Biochemist: The target is a transposase IS200-like domain-containing protein from Gammaproteobacteria.

Target sequence: MSSKPEQHRGWYTTRRIPHFDAAHTFQFISFRLSDSLPPTVLSDMKAEADMRSTSEKSTALRTSMEAFLDRGYGCCLLAEPEMAAQLGQAFAFYDGRRYELIAWCVMPNHVHILIKPMTSLSRIVQGWKTWSARWAYQHAQQLHLHMPPNGFWMRGYWDRYIRDEIHFQAAIAYIHQNPVKAGLCSHAQDWVWSSAKQSECGLGPVNP

Starting minibinder: MKEMNKEELFELIMVFLRDGLDDEEEAKELYKKFMEDYPKNKDYEELLEYAKEVLGDYFEDLEIDIKMWRRE

Structural biologist: Every structure here, and every gain, loss or lack of change, is computed rather than measured.

Biochemist: What does V15A do in the binder's first helix?

Structural biologist: It is predicted to be beneficial, and this mutant becomes the current lead. Valine lies against target T130, A133, R134 and Y137, whereas alanine keeps only R134. Some contacts go elsewhere too, but binder D19, D57 and Y58 gain contacts with target W153, R123 and Q126, respectively. The smaller side chain may let the binder settle more comfortably.

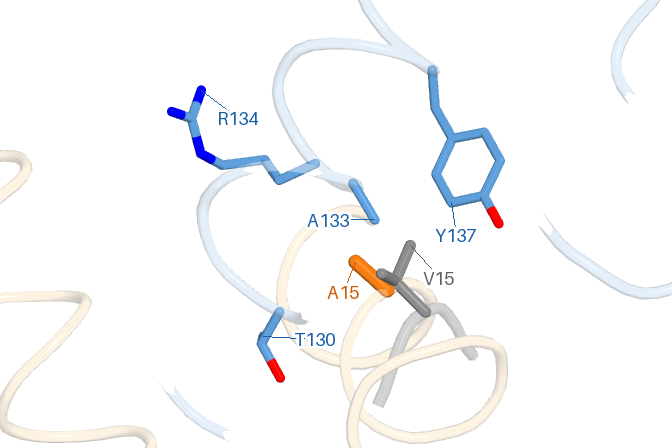
Binder V15A, with the old side chain gray, the new one orange, and target T130, A133, R134 and Y137 blue. Throughout, dashed lines are the polar contacts of just the one model drawn; the text follows the consensus of the predictions, so the two can differ.

Biochemist: What about F16H/E24D?

Structural biologist: The modelled interface deteriorates sharply, and the mutant cannot be placed reliably. In the current lead, binder F16 rests on target Q126 and T130, and binder E24, in helix 2, on target R155. A more polar ring or a shorter acid could weaken those contacts, but their effects cannot be separated.

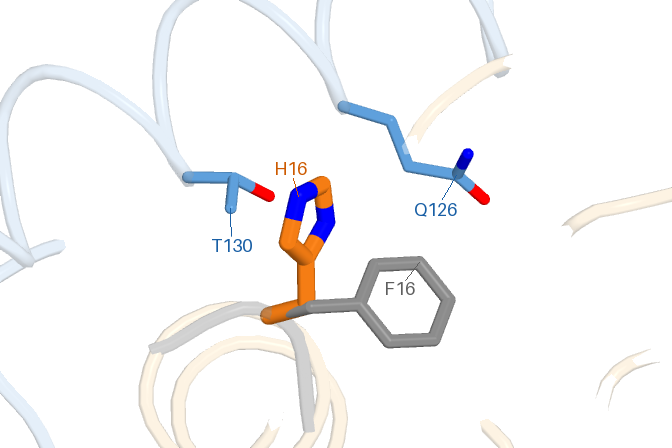
Binder F16H, overlaid on the earlier pose, with target Q126 and T130.

Biochemist: And G20E/E24D?

Structural biologist: That is predicted to be strongly deleterious, again without a trustworthy pose. Binder G20, in helix 1, just grazes target Q126, K129 and T130, so glutamate may not fit. However, both this mutant and the previous one contain E24D, which could also be responsible.

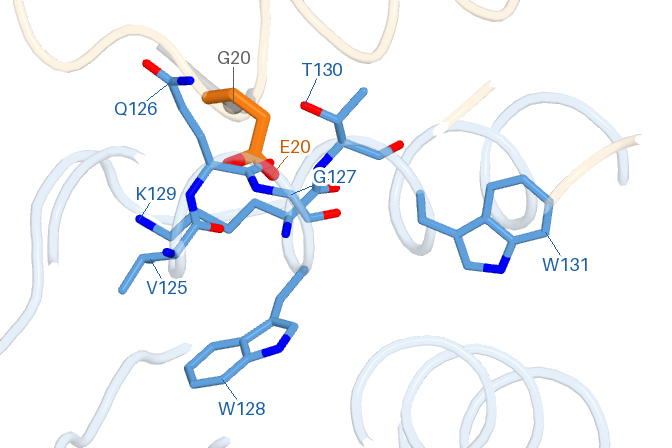
Binder G20E, overlaid on the earlier pose, with target residues V125 to W131.

Biochemist: How does D22N fare, in the loop after helix 1?

Structural biologist: It is predicted to be deleterious. Binder D22 forms a salt bridge with target K129 and a hydrogen bond to the backbone of target G156. Asparagine instead bonds to the target's S122 backbone and touches its Y157. Losing the charge probably costs more than is recovered, even with a new salt bridge from binder E24 to target R155.

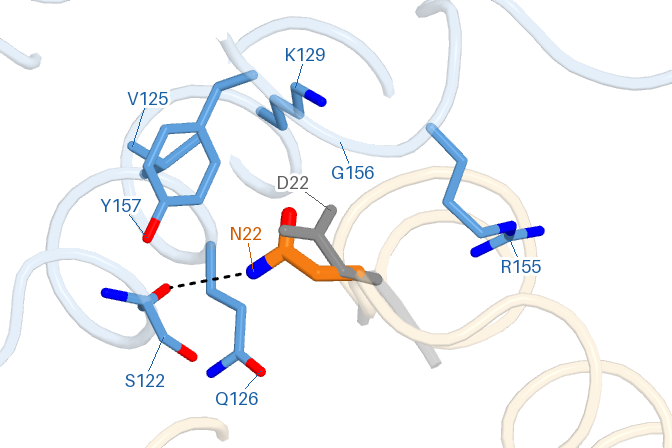
Binder D22N with target S122, K129, R155, G156 and Y157.

Biochemist: What happens with A15E/E24T?

Structural biologist: The modelled interface deteriorates greatly, leaving no dependable placement. Binder A15 sits against target R134, where an acid might seem attractive, but the earlier gain from trimming valine suggests limited room. Threonine may also be too short to replace binder E24 against target R155.

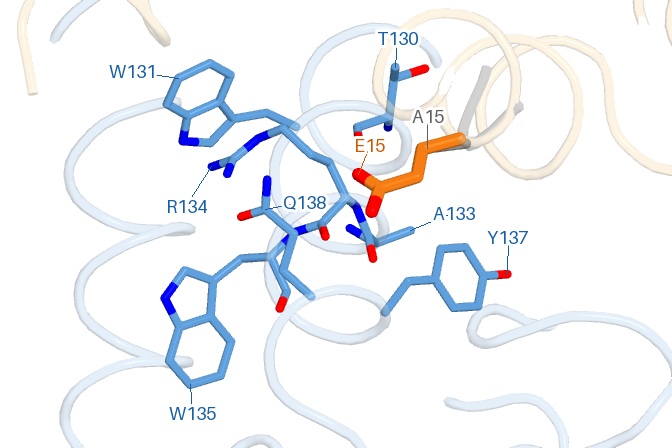
Binder A15E, overlaid on the earlier pose, with target T130, A133, R134 and Y137.

Biochemist: And with D19N/E24A?

Structural biologist: The pair is predicted to be strongly deleterious. In helix 1, binder N19 keeps the aspartate's hydrogen bonds to target Y137 and the F152 and W153 backbone, but loses packing against target Y137 and G151. Binder A24 hardly reaches target R155, and binder D22 loses its salt bridge. Removing these acids may suit this basic surface poorly, though neither can be blamed alone.

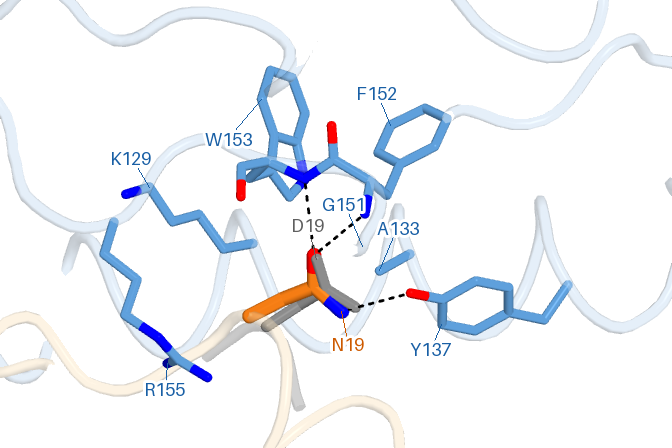
Binder D19N with target A133, Y137, G151, F152 and W153.

Biochemist: What does D22L do?

Structural biologist: The modelled interface deteriorates severely, and the binder's position becomes uncertain. Leucine can make neither the salt bridge to target K129 nor the hydrogen bond to target G156. Together with D22N, this suggests the site needs a carboxylate.

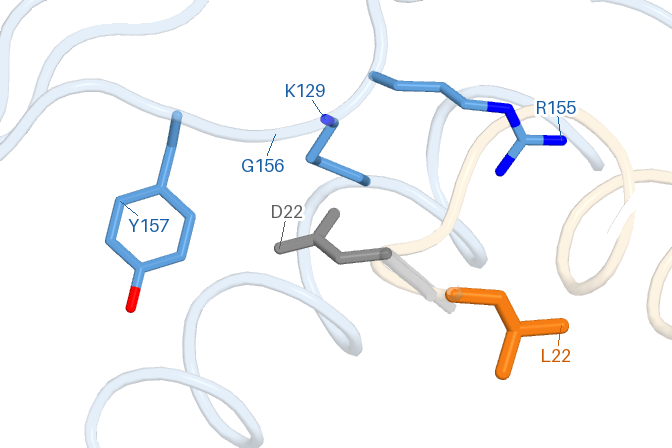
Binder D22L with target K129, R155, G156 and Y157.

Biochemist: How about E24S?

Structural biologist: This substitution is predicted to be deleterious. Glutamate leans on target R155, while serine makes no lasting contact. Other binder residues pick up R155, but binder D22 loses its links to target K129 and G156. The long acid may help hold the neighbouring loop in position.

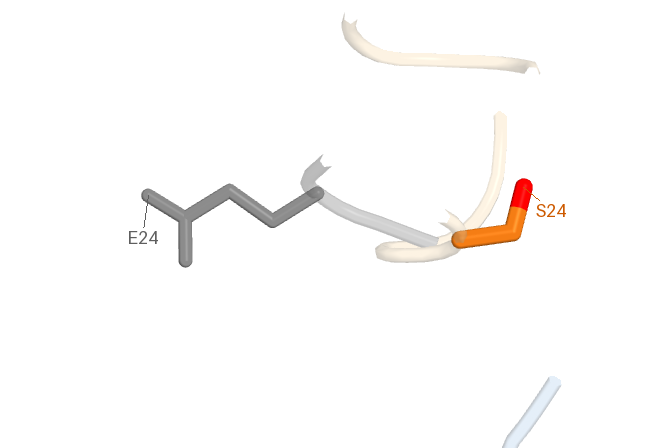
Binder E24S, with the old binder overlaid on the new pose and no target residue near enough to draw.

Biochemist: What about E72Q, at the binder's C terminus?

Structural biologist: It is predicted to be neutral, so the current lead stays. Glutamate only brushes target Q86, Q89 and W131. Glutamine settles against W131, but binder D57 loses its backbone hydrogen bond to target R123, perhaps offsetting the gain.

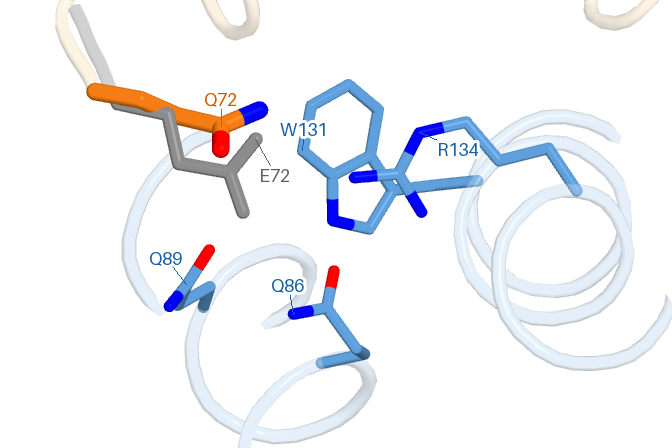
Binder E72Q with target Q86, Q89, W131 and R134.

Biochemist: And A15Q/D22A?

Structural biologist: The modelled interface deteriorates drastically, with no credible pose to inspect. Glutamine adds bulk beside target R134, and alanine removes the acid that engages target K129 and G156. Earlier mutants make either a plausible cause.

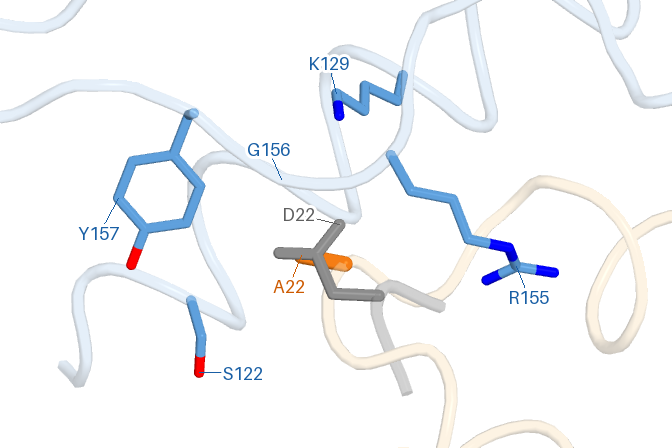
Binder D22A with target S122, K129, R155, G156 and Y157.

Biochemist: What comes of L12N/E24R?

Structural biologist: This mutant is predicted to be strongly deleterious. Binder position 12, in helix 1, still touches target R134, and position 24 still touches target R155, but the first loses hydrophobic surface and the second now pairs like charges. Either might shift the binder: in its helix 4, D61 and D65 lose hydrogen bonds to target Q126 and Y94, respectively.

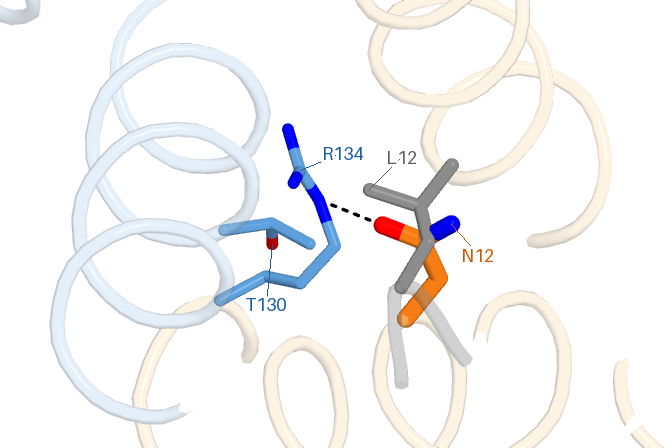
Binder L12N with target T130 and R134.

Biochemist: What does D65Q do in helix 4?

Structural biologist: The modelled interface improves, and D65Q joins V15A in the current lead. Glutamine keeps the aspartate's hydrogen bond to target Y94, adds one to the target's G127 backbone, and lies against its T130 and W131. The longer, neutral amide can donate hydrogen bonds as well as accept them, which probably suits this partly aromatic patch. The gain comes despite binder R18 losing contacts and binder D22 its salt bridge.

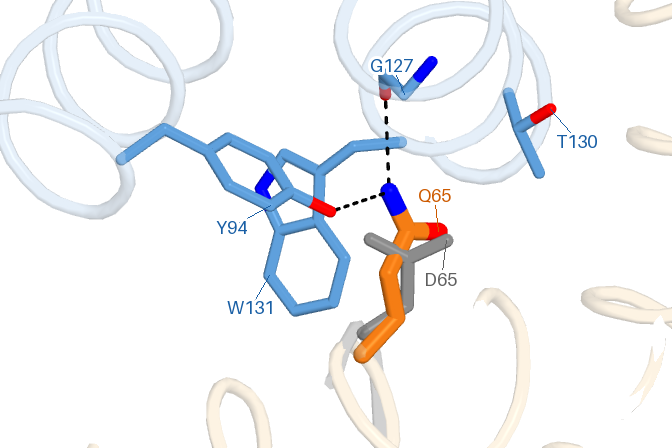
Binder D65Q with target Y94, G127, T130 and W131.

Biochemist: And M68F, a turn further along?

Structural biologist: It is predicted to be strongly deleterious. Methionine nestles among target Q89, A90, F93 and W131, whereas phenylalanine reaches only the aromatics. Binder Q65 also loses its hydrogen bond to target Y94. A rigid ring apparently cannot follow this surface as a flexible chain does.

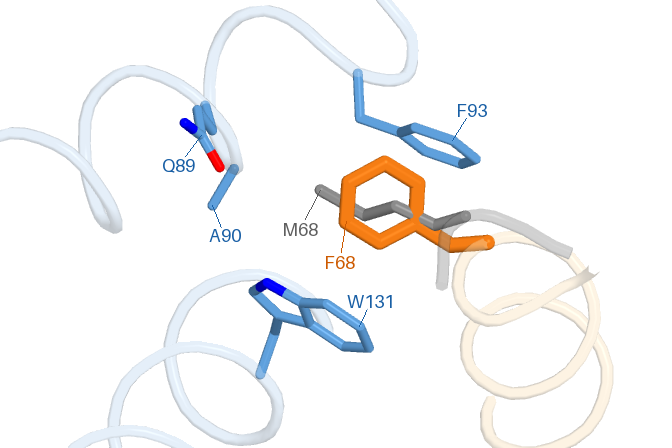
Binder M68F with target Q89, A90, F93 and W131.

Biochemist: How does I64L/E72Q fare?

Structural biologist: The pair is predicted to be beneficial, and both enter the current lead. Leucine, in helix 4, covers target F93 and Y94 as isoleucine does, while binder Q72 gains target W131. Binder Y58, Q65 and K67 add contacts with target R123, the W131 backbone and F93, respectively, though binder E60 loses its salt bridge to R123. E72Q alone is neutral in an earlier background, hinting that leucine's shape matters, but I64L is never tested alone.

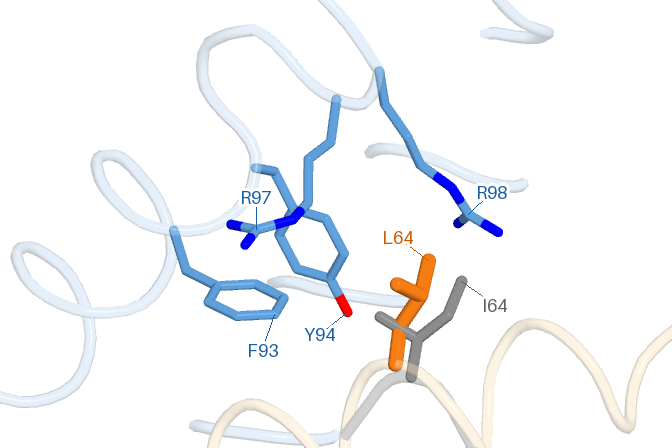
Binder I64L with target F93, Y94, R97 and R98.

Biochemist: What about D57E?

Structural biologist: The prediction is neutral, and the substitution is not kept. This helix 4 residue bonds to target R123 through its own backbone in both versions, so side-chain length probably matters little.

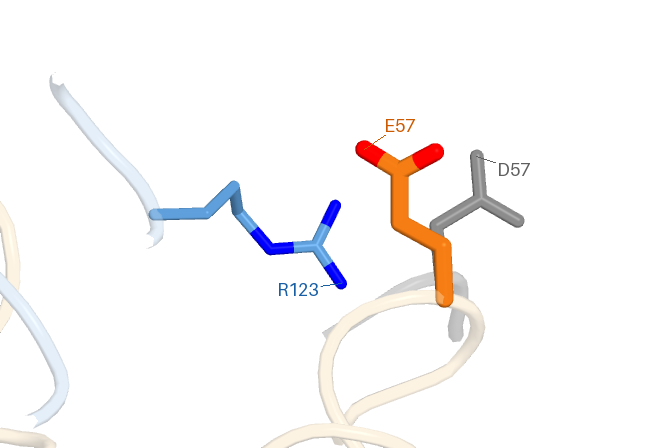
Binder D57E with target R123.

Biochemist: And M68Y?

Structural biologist: The modelled interface deteriorates sharply. Tyrosine retains target F93 and W131 but gives up methionine's contacts with Q89, A90 and Y94, and binder L64 comes away from target F93. As with phenylalanine, the ring seems a poor fit.

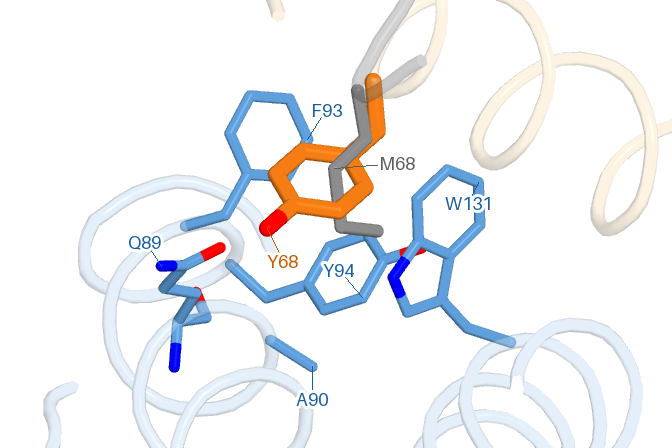
Binder M68Y with target Q89, A90, F93, Y94 and W131.

Biochemist: What happens with D19H/K67R?

Structural biologist: It is predicted to be deleterious. Histidine still touches target A133 and Y137 but loses the aspartate's hydrogen bonds to Y137 and the target's F152 and W153 backbone. Arginine, like lysine, lies on target F93 near the positive charge of target R97. The lost bonds point toward D19H, although the pair does not isolate it.

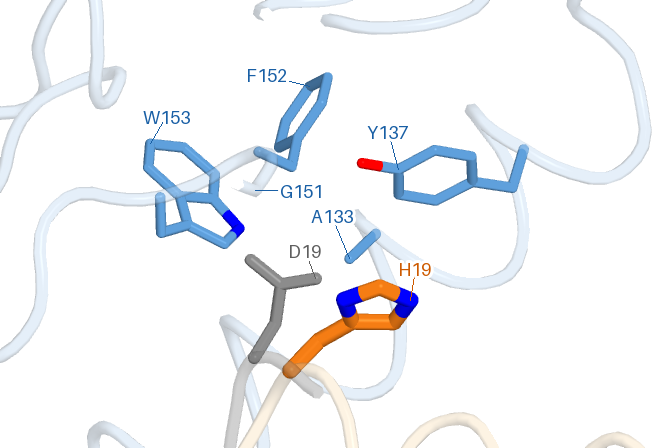
Binder D19H with target A133, Y137, G151, F152 and W153.

Biochemist: Which design is best overall?

Structural biologist: V15A/I64L/D65Q/E72Q, whose modelled interface improves greatly over the start and is predicted with confidence.

Final sequence: MKEMNKEELFELIMAFLRDGLDDEEEAKELYKKFMEDYPKNKDYEELLEYAKEVLGDYFEDLELQIKMWRRQ

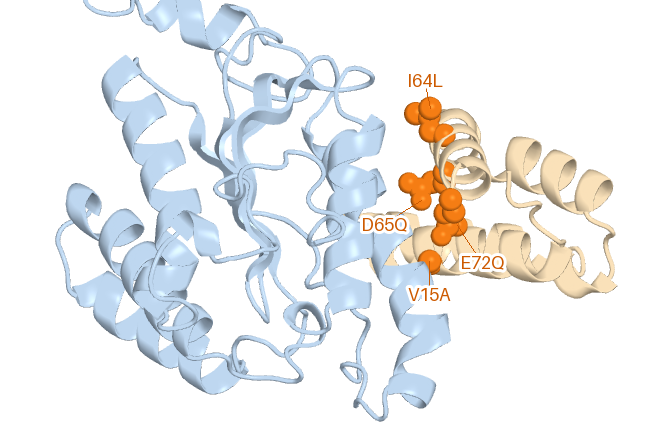
The final complex, with the target pale blue, the binder pale orange, and side chains that differ from the start as orange spheres.

Biochemist: So what does this target want from a binder?

Structural biologist: The predictions favor a small residue at binder position 15, against target R134, with acids nearby: D19 for target Y137 and the F152 and W153 backbone, D22 for target K129 and G156, and E24 beside target R155. Keeping binder L12, F16 and G20 looks prudent, though they, like D19, are changed only in double mutants.

Along binder helix 4, they favor aliphatic L64 and flexible M68 against the patch formed by target F93, Y94 and W131, with neutral amides at 65 and, alongside L64, at 72. Binder D61 pairs with target R98 and R123, and binder W69 rests on target W131 and R134, although neither is varied. The predictions argue against rings at binder position 68, removing the charge at 22, shortening E24 and, less directly, adding bulk at 15.